# Shaping a nanobody for a bacterial NifU domain protein

The target is a bacterial NIF system FeS cluster assembly protein containing a NifU N-terminal domain: MMQELSTAAREHFTHPRHAGQWPLETPGIAMARVELPTSGEILQVQLRIEHGVIADARFKAYGCGWLIACGSLLMEQIIGQPLANAAQFRHHALVDGLTVPPEKLHCAVLAETVLHTALNTLSPSPPLLVDEGRQ

The starting binder is a nanobody: QVQLQESGGGLVQAGGSLRLSCAASGYTSSIYLTAWYRQAPGKEREFVAAIPRDGYLIYADSVKGRFTISRDNAKNTVYLQMNSLKPEDTAVYYCAALVQRGWVLREYWGQGTQVTVSS

In silico complex, binder last:
Amino acid sequence: MMQELSTAAREHFTHPRHAGQWPLETPGIAMARVELPTSGEILQVQLRIEHGVIADARFKAYGCGWLIACGSLLMEQIIGQPLANAAQFRHHALVDGLTVPPEKLHCAVLAETVLHTALNTLSPSPPLLVDEGRQ
Amino acid sequence: QVQLQESGGGLVQAGGSLRLSCAASGYTSSIYLTAWYRQAPGKEREFVAAIPRDGYLIYADSVKGRFTISRDNAKNTVYLQMNSLKPEDTAVYYCAALVQRGWVLREYWGQGTQVTVSS
């Protein structure tokens, strides 16, 4: 039998909010893609920022249904938020909202990590996590 | 990178207590989460407790109310206080950390420490 998703996680897995991506050359998009090599899971987010607010976002997930659900709920949590509020996002919001089991905690942590990494690309000082390629 | 050193395991009678320590060294500022796992002989490794960077504590149902995870940031050490120990808590306890390095979230593990609870 397949491992059961929670009611909320199943809803997000079957109807993922804002899944996809804008083309890589799209101007004004903050992006990050973070890998967890142990599980082979990858999460990507793209943020469209307007006037200090996350006006829109997209995610792509390569992994289990829990990762897809985490990406989907992340979109709901951050779209419409000021950057300062999004920077305070922590994975326990996903754990609580989706009833993430302890063995899938890494999915929620990956979602927090990718969001903070994307936000760090907006810093005026050199981010520790990005190469020197962005302009 | 990050090295983790567990300590505090041993033999204890049922109903007793132990405190495990996980000392982290290296680039500890990039640790997003530190967790305890355990593995009994013939069983799969199971999650015990976690303490993320922001201190929001997470426990397995089997240990809620008996175990407490905590952190001393000055010592870069995470603790697991284990009270009301039962024979089924007998296992090797492992400390693990999720550390961001560039665009990779990497797992680091300690060597493990044995906890044995006698009836």
């Amino acid at each position: 039998m397949m491992q059961e998703l929670s009611t909320a996680a199943r809803e997000h897995f079957t109807h993922p909010r804002h899944a996809g991506q804008w083309p890589l050359e799209t101007p004004g998009i903050a992006m990050a893609r973070v890998e967890l090599p142990t599980s082979g899971e990858i999460l990507q987010v793209q943020l469209r920022i307007e006037h200090g607010v996350i006006a829109d976002a997209r995610f792509k997930a390569y992994g289990c249904g829990w990762l897809i659900a985490c990406g989907s709920l992340l979109m709901e949590q951050i779209i419409g938020q000021p950057l300062a509020n999004a920077a305070q996002f922590r994975h326990h919001a996903l754990v609580d909202g989706l009833t993430v089991p302890p063995e899938k905690l890494h999915c929620a942590v990956l979602a927090e990590t990718v969001l903070h990494t994307a936000l760090n690309t907006l810093s005026p000082s050199p981010p520790l996590l990005v190469d020197e390629g962005r302009q | 990178q990050v090295q983790l050193q567990e300590s505090g395991g041993g033999l204890v009678q049922a109903g007793g207590s132990l405190r495990l320590s996980c000392a982290a060294s290296g680039y500890t500022s990039s640790i997003y989460l530190t967790a305890w796992y355990r593995q009994a002989p013939g069983k799969e490794r199971e999650f015990v407790a976690a303490i993320p960077r922001d201190g929001y504590l997470i426990y397995a149902d089997s240990v809620k109310g008996r175990f407490t995870i905590s952190r001393d940031n000055a010592k870069n050490t995470v603790y697991l206080q284990m009270n009301s120990l039962k024979p089924e808590d007998t296992a090797v306890y492992y400390c693990a950390a999720l550390v961001q390095r560039g665009w990779v979230l990497r797992e680091y593990w300690g060597q493990g420490t044995q906890v044995t609870v006698s009836s």

Residues are numbered sequentially along each chain, without an antibody scheme. Every structure and outcome here is a prediction, and none comes from a measurement.

The site combines a target strand, Met31 to Leu36, and the loop after it with helical surfaces around His91 to Asp96 and Leu105 to Thr117. The binder's CDR3 lies against the strand and reaches the neighbouring helix, CDR1 meets that helix around Val109, and CDR2 sits by target His91 and His92. Both chains have a Leu105, so watch which is meant.

## CDR3 and the surrounding loops

The first mutant changes binder Gly102 to Gln and Glu107 to Phe. The glycine has no lasting target contact, while the glutamate rests against target Thr38. The mutant scores below the starting design. It has no reliably predicted position on the target, so its contacts are unknown, but a large hydrophobic ring may be a poor neighbour for a polar loop residue.

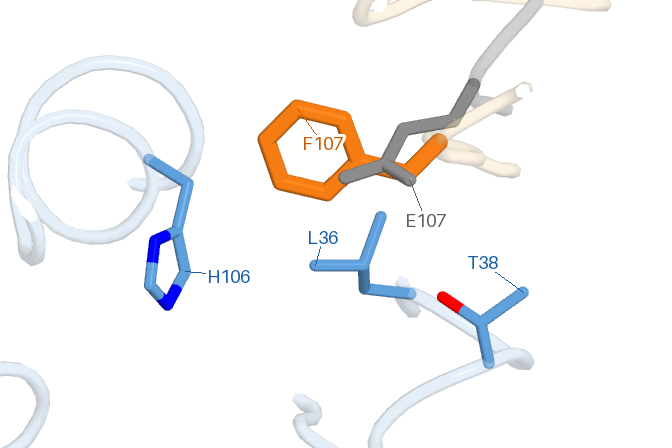
Binder Glu107 to Phe, with the old side chain in gray, the new one in orange, and target Leu36, Thr38 and His106 in blue. Throughout, dashed lines are the polar contacts of just the one model drawn; the text goes by what most predictions agree on, which may be fewer bonds.

Next, binder Leu33 to Met accompanies Glu107 to Gln. Leu33, in CDR1, grazes target His91, Leu105 and Val109, and Glu107 meets target Thr38. Predicted binding is reduced, and the arrangement of the complex is uncertain. Glutamine keeps glutamate's shape without its charge, so the charge may matter, though the more flexible methionine could equally be responsible.

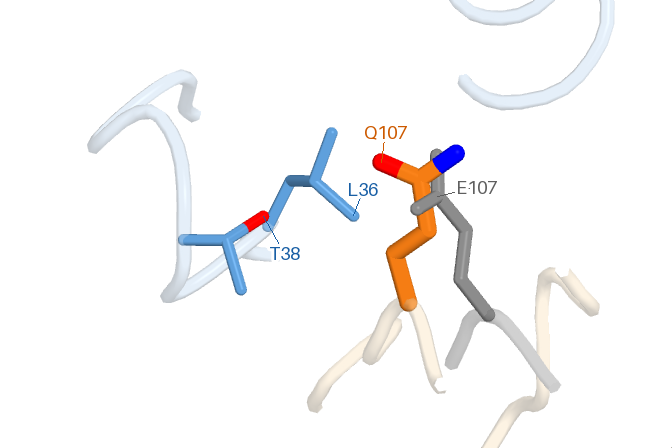
Binder Glu107 to Gln, beside target Leu36 and Thr38.

Another mutant pairs binder Asp54 to Asn with Trp103 to Phe. Asp54 lightly touches target Arg90 and His92. Trp103 lies against target Ala32, Arg33, Thr117 and Leu129, and shares a backbone hydrogen bond with Glu35. This pair is expected to give a weaker binder. No dependable complex emerges, but phenylalanine plausibly covers less of that broad patch than tryptophan's double ring.

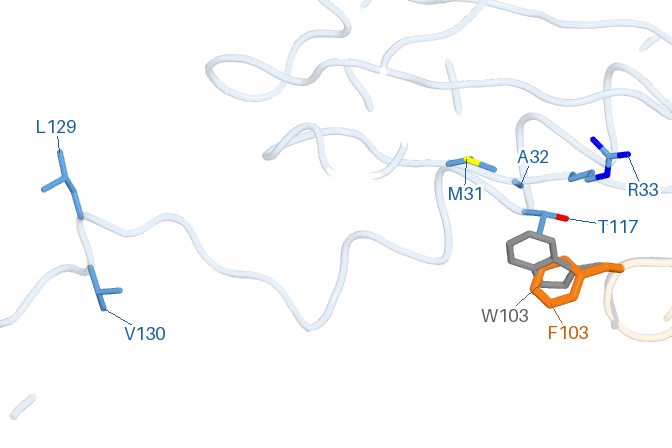
Binder Trp103 to Phe, among target residues including Ala32, Arg33, Thr117 and Leu129.

Binder Leu98 to Val and Glu107 to Asp each shorten a side chain by one carbon, where the originals reach target Val109 and Thr38 respectively. The result scores below the start and cannot be placed with confidence. Since both swaps preserve chemical character, reach may matter at one or both positions.

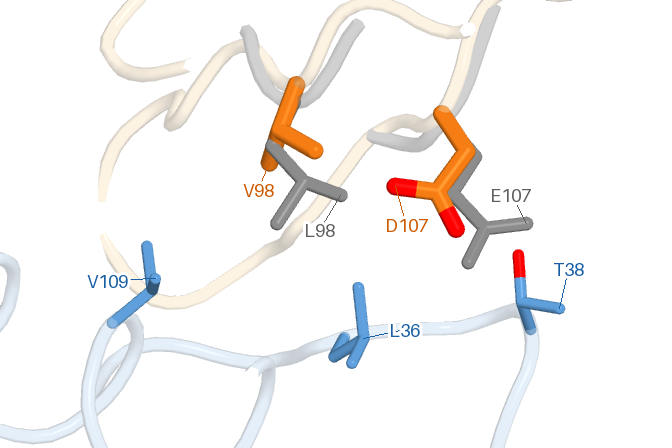
Binder Leu98 to Val and Glu107 to Asp, overlaid on the earlier design's pose with target Leu36, Thr38 and Val109.

## CDR2 and CDR3 against the helices

Binder Tyr56 to Thr comes with Gly102 to Glu. Tyr56 leans on target His92 and hydrogen-bonds to Asp96, whereas Gly102 has no regular partner. The mutant is predicted to bind more weakly, with its contacts unresolved. Threonine retains a hydroxyl but probably cannot carry it as far, and it has no ring to lay against the histidine.

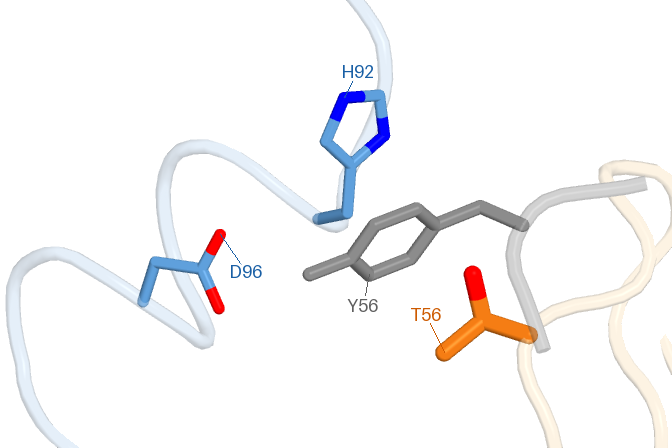
Binder Tyr56 to Thr, with target His92 and Asp96.

Now binder Leu98, which touches target Val109, changes to Pro, and the uncontacted Gly102 changes to Asn. Predicted binding is reduced, and no clear binding geometry appears. Proline restricts the backbone, and replacing glycine also removes freedom, so either swap might disturb the shape of CDR3.

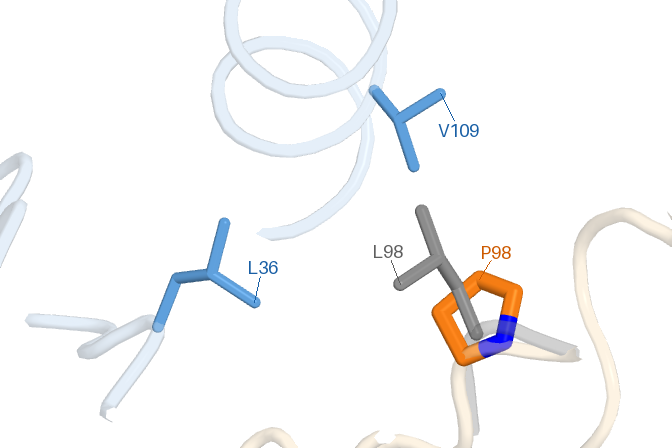
Binder Leu98 to Pro, superimposed on the earlier design's pose near target Leu36 and Val109.

Two CDR2 swaps follow, Pro52 to Tyr and Tyr56 to Asn. The proline sits against target His91, and the original tyrosine engages target His92 and Asp96. This mutant scores below the start, without a trustworthy model of the complex. Asparagine may be too short to replace tyrosine, and the added bulk at binder position 52 may crowd the interface.

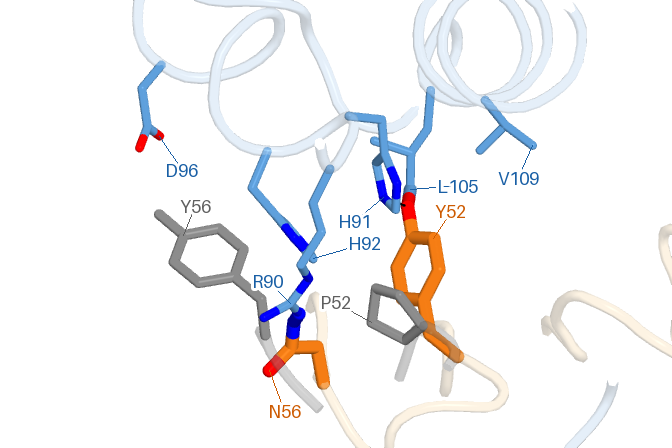
Binder Pro52 to Tyr and Tyr56 to Asn, with target residues including His91, His92 and Asp96.

## Along the target strand and its neighbouring helix

Binder Leu33 to Lys is combined with Val104 to Ile. Leu33 skims target His91, Leu105 and Val109, while Val104 rests on target Pro37. A weaker binder is expected, and its placement is unsettled. Putting a charge beside hydrophobic target residues could be costly, although the larger isoleucine cannot be excluded as the cause.

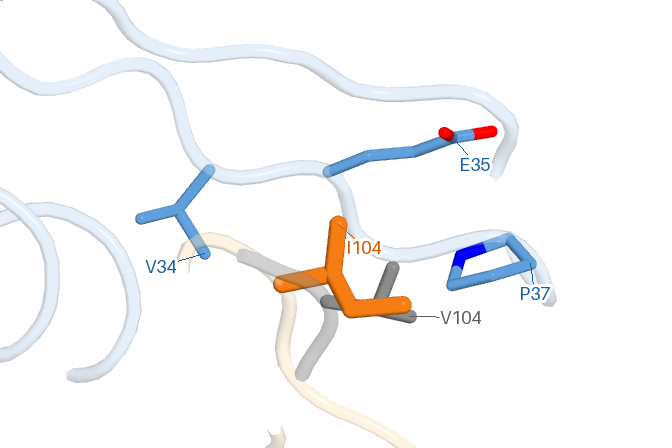
Binder Val104 to Ile, laid over the earlier design's pose beside target Val34, Glu35 and Pro37.

The next swaps are binder Tyr56 to Ala and Gln100 to Ser. Tyr56 contacts target His92 and Asp96, and Gln100 lies along target Thr113 while hydrogen-bonding to Thr117. The mutant is predicted to bind more weakly than the start. Its contacts cannot be assigned, but both replacements are probably too short to reach the old hydrogen-bond partners.

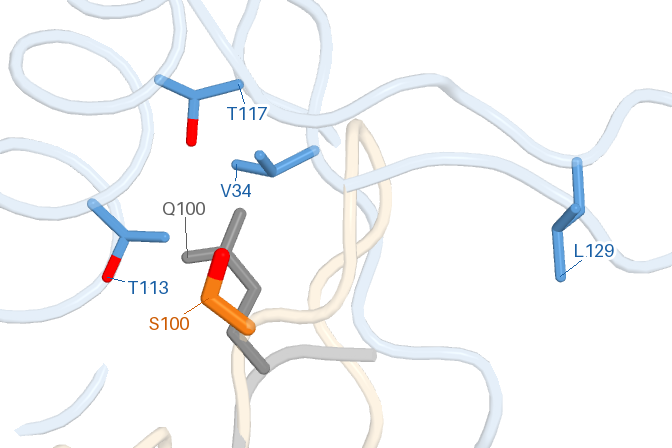
Binder Gln100 to Ser, with target Val34, Thr113, Thr117 and Leu129.

Binder Val104 to Ala and Leu105 to Phe alter adjacent residues. The valine touches target Pro37. The leucine nestles among target Leu36, Val109 and Leu110, with a backbone hydrogen bond to Glu35. The pair scores below the starting nanobody, which remains the best design so far. With no reliable complex to inspect, one can only infer that phenylalanine may fit poorly or that alanine gives up useful contact.

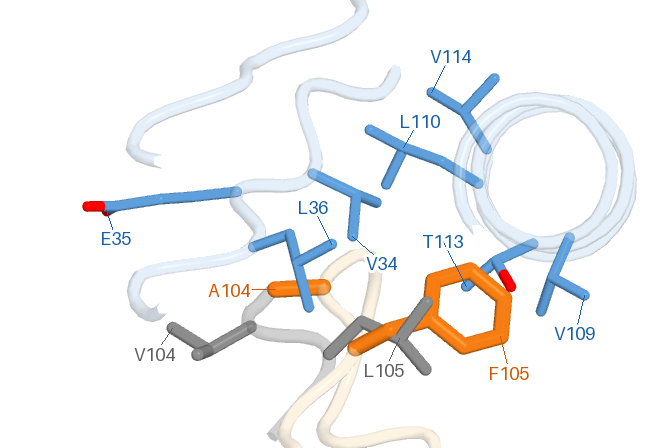
Binder Leu105 to Phe and Val104 to Ala, placed on the earlier design's pose with target residues including Glu35, Leu36, Val109 and Leu110.

## CDR1 and CDR2 near target His91 and Glu112

Binder Tyr27 to Met is paired with Pro52 to Ser. Tyr27 makes no persistent target contact, and Pro52 presses against target His91. Predicted binding is greatly improved, and both swaps are carried forward in the best design so far.

Met27 also lacks a steady contact and Ser52 only brushes target His91, but binder Leu33 now settles against target Val109. A small, less rigid residue at position 52 may let the nanobody seat itself better. The two swaps arrive together, however, so an indirect effect of Met27 remains possible.

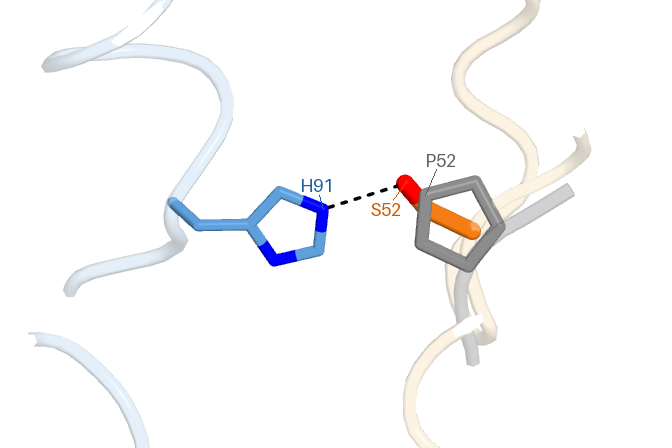
Binder Pro52 to Ser, next to target His91.

On this new background, binder Tyr56 changes to Arg and Gly102 to Leu. Only the tyrosine has steady target partners, His92 and Asp96. The mutant scores far below the best design so far and finds no convincing position. Arginine could in principle pair with the aspartate, yet every mutant replacing Tyr56 has lost ground. That suggests a preference for its ring and hydroxyl, although each carries a second swap.

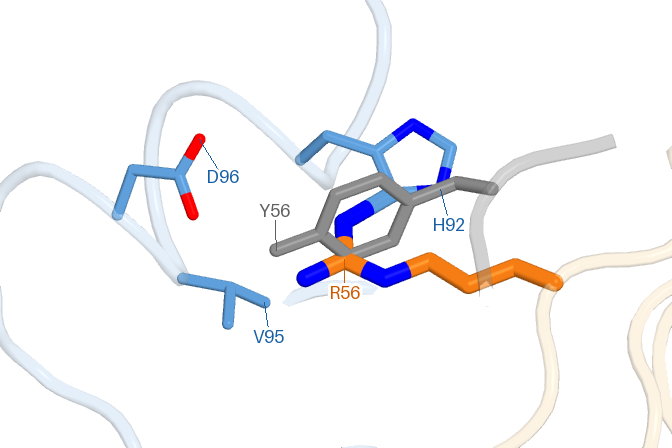
Binder Tyr56 to Arg, with target His92, Val95 and Asp96.

Binder Arg53 to Asn and Arg101 to Gly remove two positive charges. Arg53 forms a salt bridge with target Glu112, while Arg101 has no stable contact. This is expected to be a much weaker binder. Asn53 has no steady hold on the target, and Gly101 only grazes target Val130. The lost salt bridge is a likely cause, though glycine could also loosen CDR3.

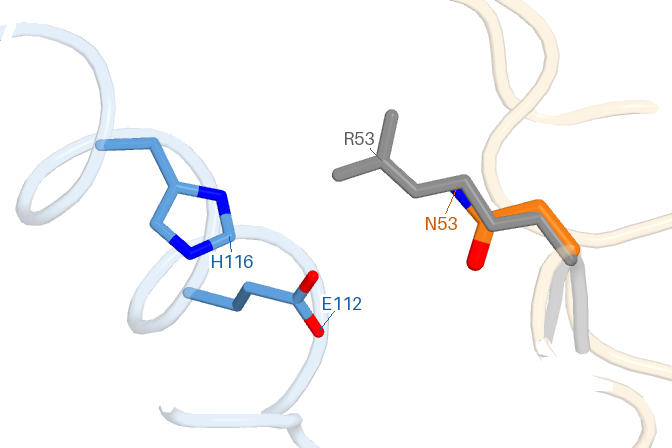
Binder Arg53 to Asn, near target Glu112 and His116.

Next come binder Tyr32 to Trp and Asp54 to Asn. Tyr32 covers target Val109, Glu112 and Thr113, and in this background Asp54 lies against target Arg90 in a salt bridge. Predicted binding is essentially unchanged, and neither swap is kept.

Trp32 retains the tyrosine's contacts and adds target His116. Asn54 still touches target Arg90 without the salt bridge, and binder Phe47 loses its contact with target Leu105. Gains and losses may cancel, or each may count for little.

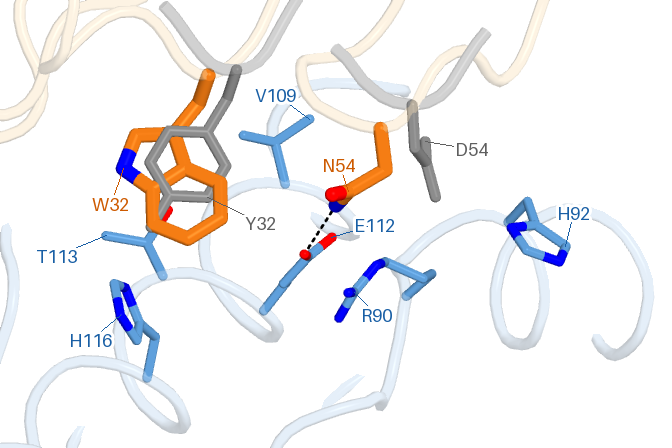
Binder Tyr32 to Trp and Asp54 to Asn, with target residues including Arg90, Val109, Glu112 and His116.

## Around target Pro37 and Val109

Binder Ser52 to Pro restores the original residue, alongside Val104 to Ile. The serine lightly contacts target His91, and the valine meets target Pro37. Predicted binding is sharply reduced, with no well-defined complex. This fits the idea that proline is unfavourable at position 52, but Ile104 also appears in an earlier losing mutant, so the blame cannot be divided.

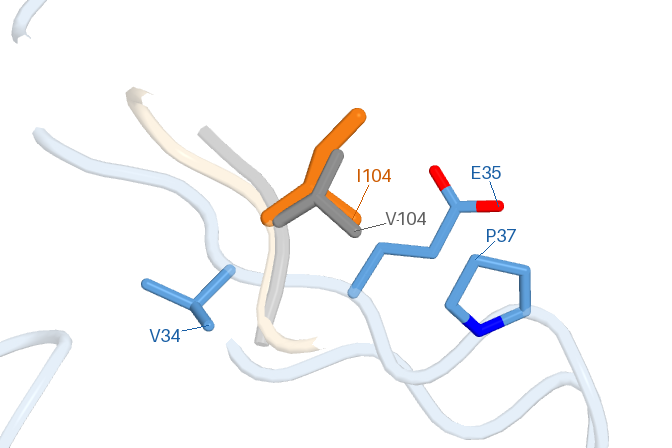
Binder Val104 to Ile, with target Val34, Glu35 and Pro37.

Binder Tyr32 to Pro is joined by Arg106 to Gly. The tyrosine lies across target Val109, Glu112 and Thr113, while the arginine just reaches target Pro37. The mutant scores above the best design so far and takes its place, so both swaps are kept.

Pro32 only skims target His91 and Val109, and Gly106 has no lasting contact. The contacts therefore do not explain the gain, which might come from a change in loop shape.

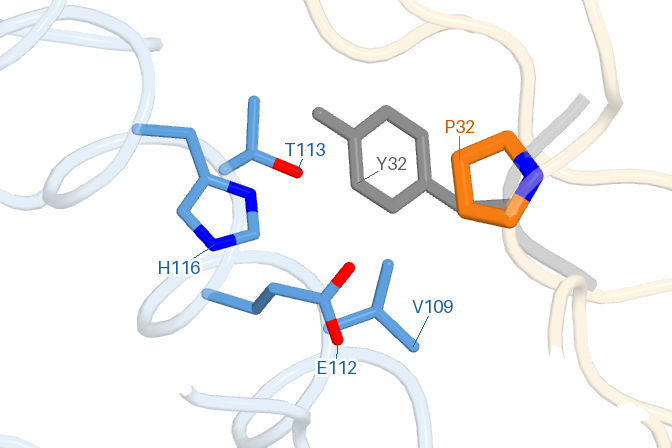
Binder Tyr32 to Pro, facing target Val109, Glu112, Thr113 and His116.

Binder Asp54 to Trp is combined with Leu98 to Asn. Asp54 makes its salt bridge with target Arg90, and Leu98 now contacts both target His106 and Val109. The mutant is predicted to bind far more weakly and is set aside.

Trp54 lies against target Arg90 and hydrogen-bonds to Glu112, and binder Arg53 is no longer close to the like charge of target Arg90. However, the salt bridge from position 54 is gone, and Asn98 merely brushes target Leu36. Since an earlier mutant tolerates losing that bridge, lost hydrophobic contact at position 98 is a plausible cause, although tryptophan's bulk may contribute.

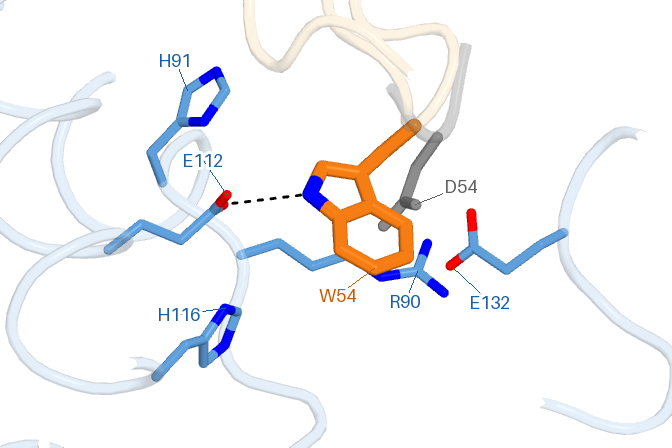
Binder Asp54 to Trp, among target residues including Arg90, His91 and Glu112.

## The interface as a whole

The best design overall carries Tyr27 to Met, Tyr32 to Pro, Pro52 to Ser and Arg106 to Gly. It scores far above the start, and its interface is predicted with confidence.

Its sequence is: QVQLQESGGGLVQAGGSLRLSCAASGMTSSIPLTAWYRQAPGKEREFVAAISRDGYLIYADSVKGRFTISRDNAKNTVYLQMNSLKPEDTAVYYCAALVQRGWVLGEYWGQGTQVTVSS

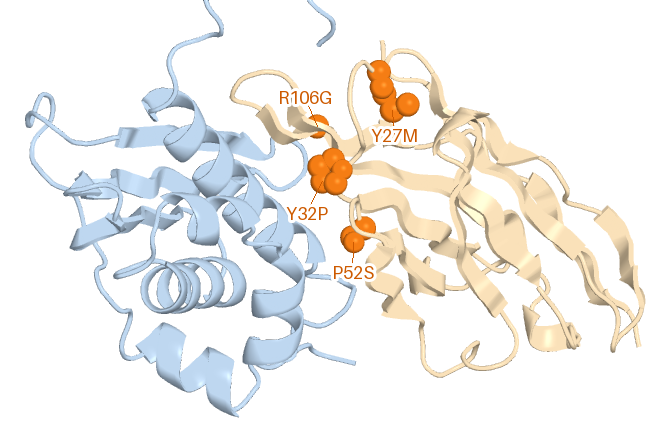
The whole final complex, with the target in pale blue, the binder in pale orange and the side chains that differ from the start as orange spheres.

The predictions favor a hydrophobic centre. Binder Leu33, Leu98 and Leu105 gather around target Val109, while binder Phe47 and Ile58 cover target Leu105. Along the strand, binder Trp103 and Leu105 make backbone hydrogen bonds to target Glu35, with a broad aromatic side chain at 103 and a compact valine at 104.

Around this centre, the favored design keeps polar side chains long enough to meet their partners: binder Tyr56 with target Asp96, Gln100 with target Thr117, Glu107 with target Thr38, and a positive Arg53 with target Glu112. The salt bridge from binder Asp54 appears more negotiable.

The predictions also favor binder Ser52 together with Met27, and Pro32 together with Gly106, although these residues make little direct contact. They argue against shortening the main contact residues, placing charged or polar groups in the hydrophobic centre, replacing Tyr56, or putting proline or a bulky ring at position 52. Because every mutant carries two swaps, each preference for a single position remains an inference.